# Reviewing a minibinder against a Streptomyces XRE-family regulator

A methionine stands out among the leucines of a greasy helix near the C-terminus of the target, a Streptomyces transcriptional regulator with an XRE-family helix-turn-helix domain. The 64-residue minibinder starts with three strands and a helix against this region and its neighbors. All structures and binding effects here are inferred by computation, not observed.

Target: MPDHDERTEQFAAYVREAARRAGYDIDSPRGGGKTALARDTGMSPSSVGRMLAGKAVPDPAYLEPLARAVRVPLPELLVLSGLISRDAFAAEEQPPRAVSPREAAADLGIKDPAKVELFETMVRALLTDQNIASGGRADEGEVA

Starting binder: RRRYVSARRIAIEDPETGNTLRLIVLRDEDGEPFLLQVRSSNPSFPSARKLFRELARRFKELLA

In silico complex, binder last:
């Protein structure tokens, strides 16, 4: 009996329990835990409500901040959300060793030299994160 | 929603600072990639979140 409602409820049950362990009071009508979770993940309050009620799995973009907020492994949320099977995830590779930005471009199959340069530039900017914040890439603006 | 059939984990390191960036690349049945953000070794990079979104937005064309 594989259906969307059962998967969504399994995801919700896992997240509800994780949220409780992480200190979110999601059970009291006025406990504020849903609002706090929305703030901490960047999800709208209505999206949090639907997720916790077992009515929807959140957009994949929110799975990493959700995993961080409720202190669970991101791979578990990816599998429970139905985005990827546990077998496909586990079989893809060994724990990664760190590589340079250029090696990463090669690993990803980026071949066009101009595209390799762009990838390296963006990745290096991310790797110097504390300096990027101070370096004022203001033309991008900040996102809350 | 969308189902992915593979995941690839990549760790990228700046040898000067030791900072790392960990990425997960998901691919669907058609081979279309989706770049999932994973944390850097820096505990927080909210100011860099926009830069990561731009990388993610361009990711499909970079891999084409």
């Amino acid at each position: 009996m594989p259906d969307h409602d059962e998967r969504t409820e399994q995801f919700a049950a896992y997240v509800r329990e994780a949220a409780r362990r992480a200190g979110y009071d999601i059970d009291s009508p006025r406990g504020g835990g849903k609002t706090a979770l929305a703030r901490d993940t960047g999800m709208s309050p209505s999206s949090v409500g639907r997720m916790l009620a077992g009515k929807a799995v959140p957009d994949p973009a929110y799975l990493e901040p959700l995993a961080r907020a409720v202190r669970v492994p991101l791979p578990e949320l990816l599998v429970l959300s139905g985005l990827i099977s546990r077998d496909a995830f586990a079989a893809e590779e060994q724990p990664p060793r760190a590589v340079s930005p250029r090696e990463a471009a090669a690993d990803l199959g980026i071949k066009d030299p101009a595209k390799v340069e762009l990838f390296e530039t963006m990745v290096r900017a991310l790797l110097t994160d504390q300096n990027i914040a101070s370096g004022g890439r203001a033309d991008e603006g900040e996102v809350a | 929603r969308r189902r992915y059939v593979s995941a690839r984990r990549i760790a990228i390191e700046d040898p000067e600072t030791g900072n790392t960036l960990r990425l997960i690349v998901l691919r669907d049945e058609d081979g279309e990639p989706f770049l999932l953000q994973v944390r850097s070794s820096n505990p927080s990079f909210p100011s860099a979140r926009k830069l990561f979104r731009e990388l993610a937005r361009r990711f499909k064309e970079l891999l084409a």

Each step makes two swaps in the incumbent, the best design so far, and is judged against it. Residues belong to the binder unless marked as the target's.

## Leu36 to Ile, Leu51 to Phe

Computed binding goes up with this pair. On the third strand, Ile36 keeps leucine's contact with target Leu78 and adds Leu74. On the helix, Phe51 retains target Leu126 and trades Ala125 for Ile132. Either may improve the nonpolar fit, and both carry forward.

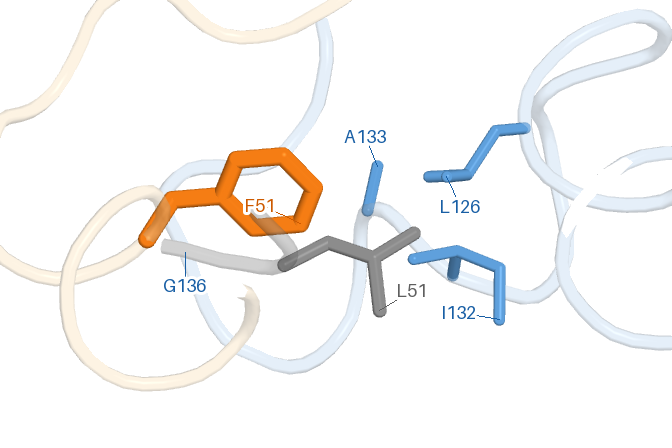
Leu51 to Phe near target Leu126 and Ile132, old binder overlaid on the new pose, with the old side chain gray, the new orange and target residues blue. Dashes in these pictures mark polar contacts in a single prediction; only those that persist from model to model count as bonds in the text.

## Arg9 to Thr, Phe52 to Lys

Together these swaps are computed to be favorable. Thr9, on the first strand, gives up arginine's packing on target Phe89 and only grazes Glu92 and Pro95. Lys52 reaches target Leu126 where phenylalanine had no stable partner, but sits near the like-charged Arg68. New packing of Phe45 on target Gln130 and Asn131 may contribute. This becomes the incumbent.

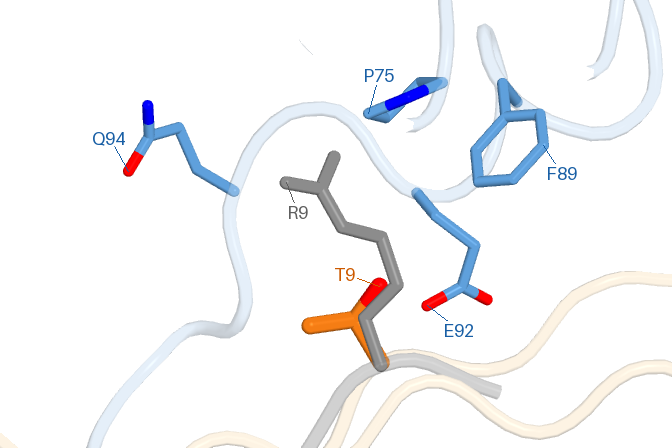
Arg9 to Thr beside target Phe89 and Glu92.

## Asp14 to His, Ser47 to Pro

Here computed binding goes down. His14 extends aspartate's contact with target Leu127 to Arg124 and Thr128, but Pro47 cannot make serine's hydrogen bond to target Asp129. The pose shifts and Phe45 loses its new contacts, perhaps because proline constrains their shared loop. Neither swap stays.

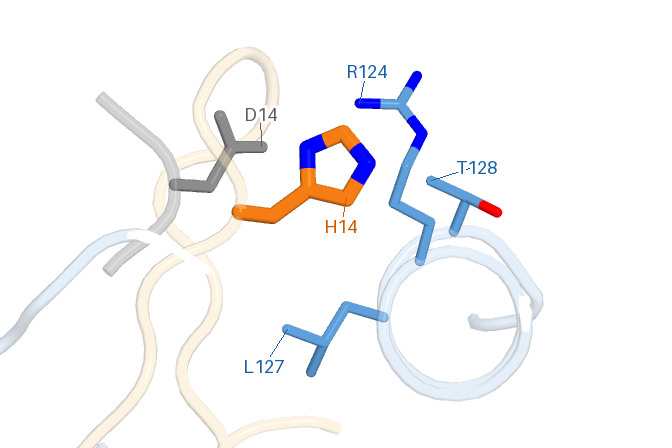
Asp14 to His with target Arg124, Leu127 and Thr128.

## Arg1 to Ile, Arg8 to Gln

Computed binding is essentially unchanged. Position 1 only brushes the target in either form. Gln8 loses the salt bridge to target Asp107 but keeps the hydrogen bond to its backbone, suggesting that the charge is dispensable. The incumbent stands.

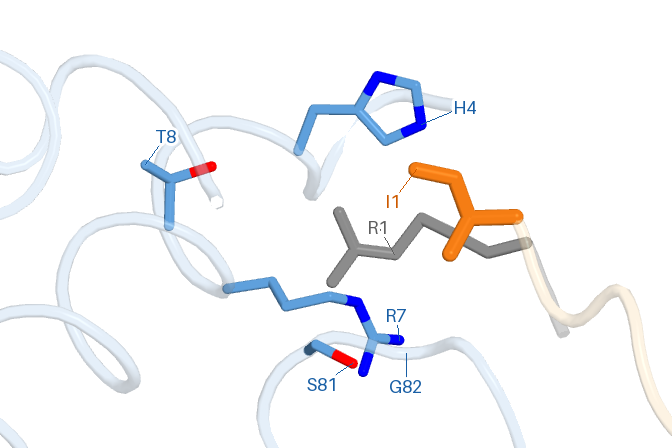
Arg1 to Ile near target His4, Ser81 and Gly82.

## Asn19 to Leu, Phe51 to Met

This combination is computed to be strongly unfavorable. Leu19, on the second strand, still touches target Leu127 but cannot reproduce asparagine's hydrogen bonds to that backbone and to Gln130. Met51 finds no lasting contact where the ring lay against target Ala125 and Leu126. The pose moves, and either loss could be responsible.

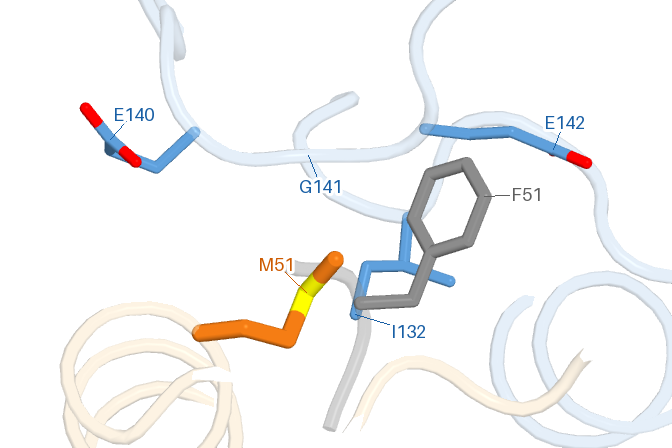
Phe51 to Met near target Ile132, old binder overlaid on the new pose.

## Tyr4 to Phe, Phe59 to Trp

Computed binding goes down sharply. Phe4 preserves tyrosine's backbone hydrogen bond to target Leu83 and its packing on Leu83 and Ile84. Trp59 loses phenylalanine's contact with target Leu108 as the pose shifts. An oversized ring on the helix is the likelier cause, though it is not isolated.

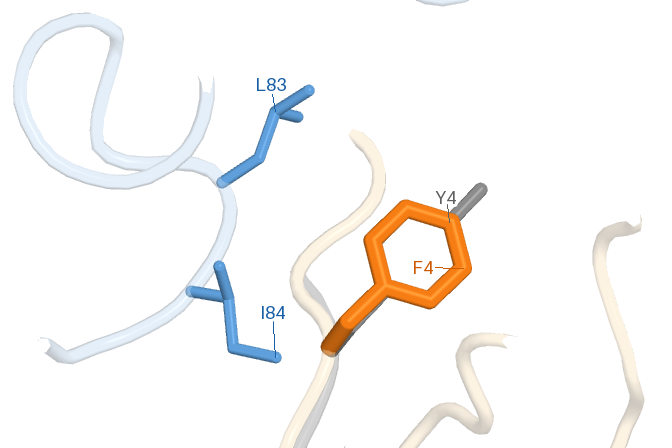
Tyr4 to Phe against target Leu83 and Ile84.

## Arg1 to Asn, Asn42 to Asp

The pair is computed to be unfavorable. Position 1 stays peripheral, and Asp42 loses asparagine's faint contact with target Gln130. These small changes explain little, although a new negative charge may be unwelcome near target Asp129.

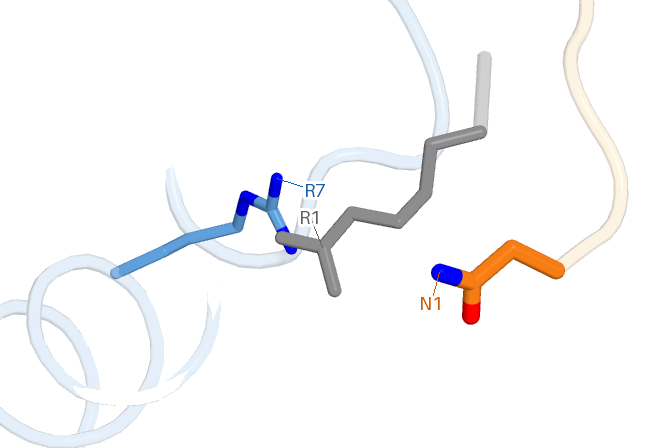
Arg1 to Asn near target Arg7, old binder overlaid on the new pose.

## Asn19 to His, Leu21 to Gln

With these swaps, computed binding goes far down, and no reliable pose emerges. In the incumbent, Leu21 covers target Val123, Leu126 and Leu127, while Asn19 hydrogen-bonds alongside. Glutamine probably suits that oily patch poorly, and histidine may disturb the neighboring bonds.

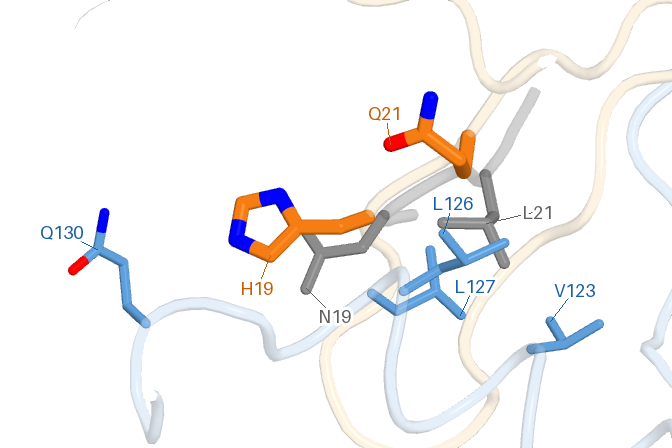
Asn19 to His and Leu21 to Gln with target Val123, Leu126, Leu127 and Gln130.

## Ile36 to Leu, Gln37 to Trp

The result is computed to be markedly unfavorable. Leu36 keeps target Leu78 but exchanges Leu74 for Pro60. Trp37 hydrogen-bonds to target Glu64, yet also leaves Leu74, which glutamine touched. Losing that leucine from both positions, in a shifted pose, may outweigh the new bond.

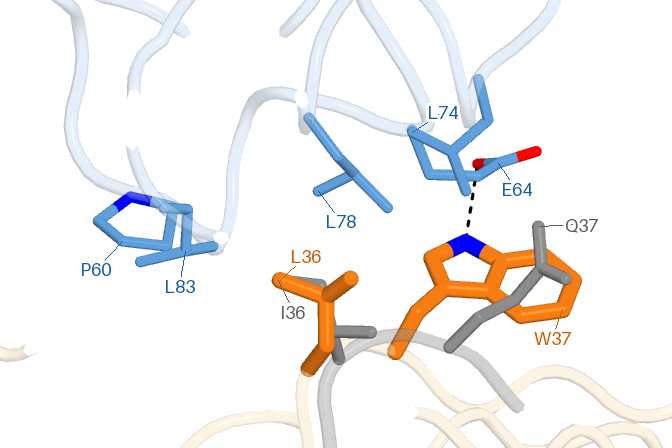
Ile36 to Leu and Gln37 to Trp around target Glu64, Leu74 and Leu78.

## Leu21 to Glu, Leu63 to Val

Computed binding goes down steeply, leaving the placement uncertain. Glu21 would put a charge on the nonpolar patch at target Val123, Leu126 and Leu127, and Val63 shortens the side chain that met target Ile110. Both polar replacements of Leu21 accompany a lost pose, which suggests a need for hydrocarbon there.

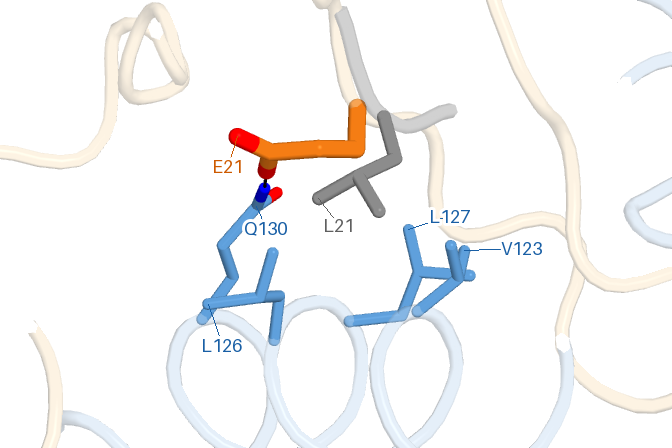
Leu21 to Glu with target Val123, Leu126 and Leu127.

## Tyr4 to Met, Phe45 to Tyr

These swaps are computed to be highly unfavorable, with no dependable pose. Met4 removes the ring that rested on target Leu83 and Ile84. Tyr45 adds a hydroxyl to the ring lying along target Asp129, Gln130 and Asn131. The old contacts cannot show which matters more.

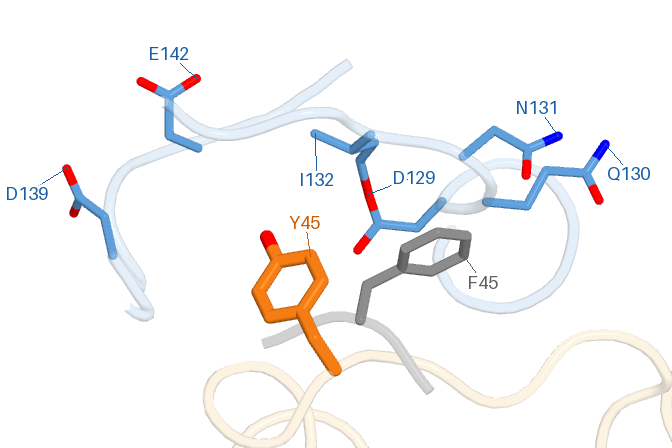
Phe45 to Tyr near target Asp129, Gln130 and Asn131, with the variant overlaid on the earlier pose.

## Arg2 to Thr, Asn19 to Arg

Computed binding goes down for this pair. Thr2 adds target Leu83 and Ile84 to its contact with Ser85. Arg19 keeps the hydrogen bond to the target's Leu127 backbone and replaces the one to Gln130 with a salt bridge to Asp129. However, Phe45 leaves target Gln130 and Asn131, and Lys52 leaves Leu126, so the longer side chain may unsettle its surroundings.

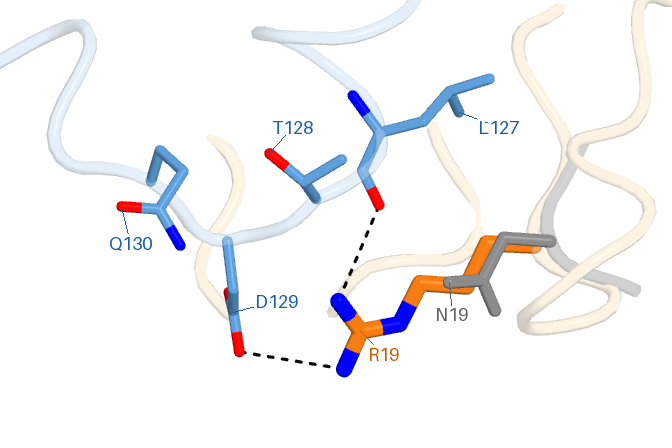
Asn19 to Arg beside target Leu127, Asp129 and Gln130.

## Arg1 to Pro, Phe45 to Glu

The change is computed to be very unfavorable. Neither new loop residue holds a contact. Arg1 had little to lose, whereas Phe45 lay along target Asp129 to Asn131, where glutamate could be repelled. In the shifted pose, Asn19 also loses its bond to the target's Leu127 backbone.

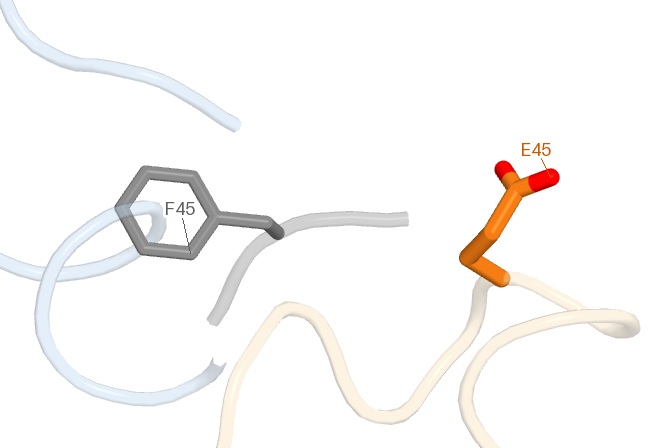
Phe45 to Glu, old binder overlaid on the new pose, with no target residue close enough to draw.

## Arg3 to Phe, Ala11 to Leu

Computed binding goes up with these swaps. Phe3 rests on target Gly82, giving up arginine's backbone bond and packing at Leu83. Leu11 keeps the backbone pairing with target Val99 and the contact with Ala98, and also reaches Pro96. The pose shifts, with Arg8 gaining a backbone bond to target Glu92 while Phe45 leaves Gln130 and Asn131. A better-seated first strand may explain the gain. Both swaps enter the incumbent.

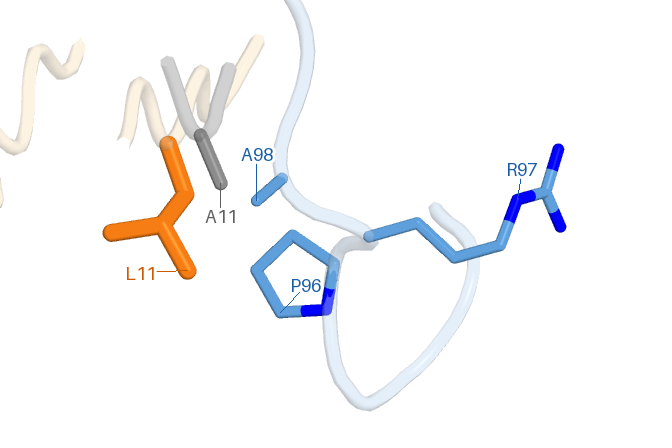
Ala11 to Leu along target Pro96, Arg97 and Ala98.

## Phe45 to Glu, Leu55 to Phe

This pairing is computed to be unfavorable. Phe55 spreads from leucine's contact with target Leu126 onto Phe119, Met122 and Val123. Glu45 again finds no partner, losing the ring's packing on target Leu126, and Leu11 slips off target Pro96. The glutamate may mask a useful swap, or the new ring may crowd the interface.

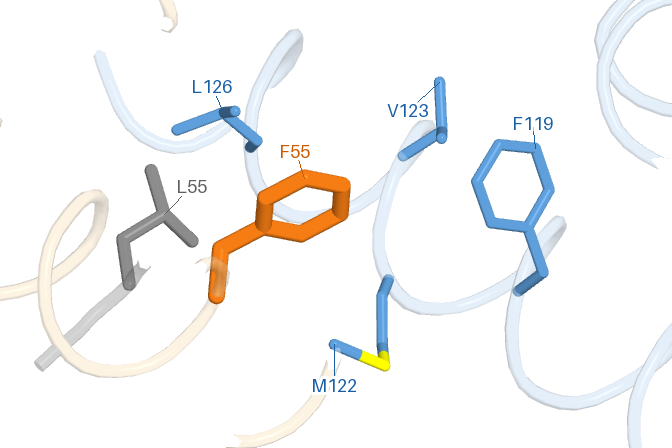
Leu55 to Phe against target Phe119, Met122, Val123 and Leu126.

## Leu11 to Val, Arg58 to His

Computed binding goes down by a wide margin. Val11 keeps leucine's contacts with target Pro96, Ala98 and Val99, while helix position 58 moves from target Arg137 to Met122. Arg8 loses its bond to target Glu92, but the contacts hardly account for so large a drop.

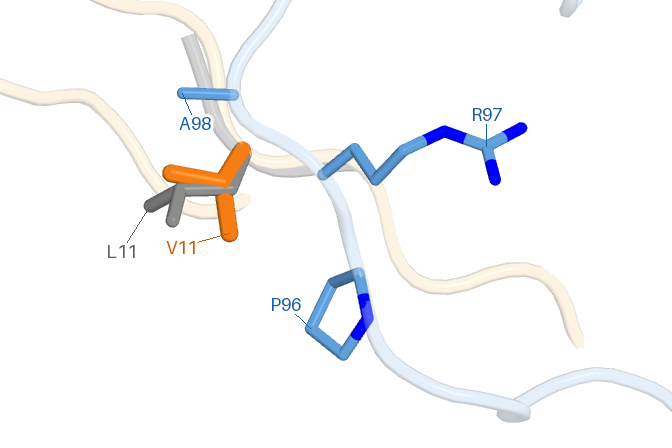
Leu11 to Val along target Pro96, Arg97 and Ala98.

## The resulting design

The best design carries Arg3 to Phe, Arg9 to Thr, Ala11 to Leu, Leu36 to Ile, Leu51 to Phe and Phe52 to Lys. Its computed binding is far above the start's, and its interface is confidently predicted.

Best binder: RRFYVSARTILIEDPETGNTLRLIVLRDEDGEPFLIQVRSSNPSFPSARKFKRELARRFKELLA

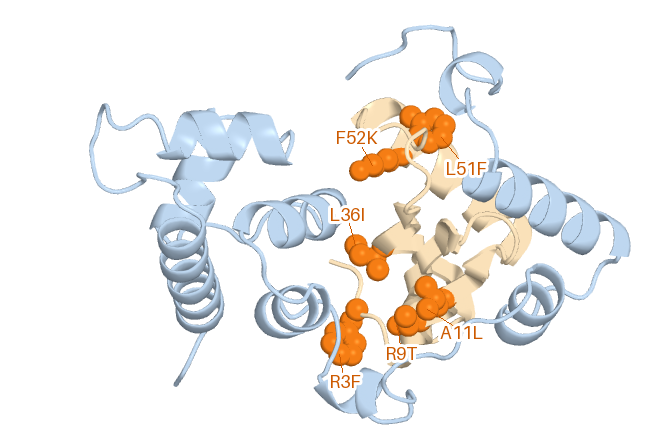
The whole complex, target pale blue and binder pale orange, with side chains that differ from the start as orange spheres.

## What the target wants

The predictions favor nonpolar coverage of the target helix around Met122. Leu21 covers target Val123, Leu126 and Leu127, Phe59 spans target Phe119 to Leu126, and Leu55 and Leu62 pack alongside. Phe45 on target Leu126 and Phe51 on Ile132 extend this surface. At its edge, the compact amide of Asn19, bonded to the target's Leu127 backbone, is preferred over every replacement tried.

Elsewhere, the models favor backbone pairing with target Leu83 and Val99, a ring at position 4, and aliphatic side chains at positions 10 to 12. Ile36 and Gln37 suit target Leu74, while position 1 contributes little.

The main things to avoid are polar residues at 21, glutamate or tyrosine at 45, and tryptophan at 37 or 59. Because the swaps come in pairs, each preference remains an inference, and added contacts or salt bridges alone do not promise better predicted binding.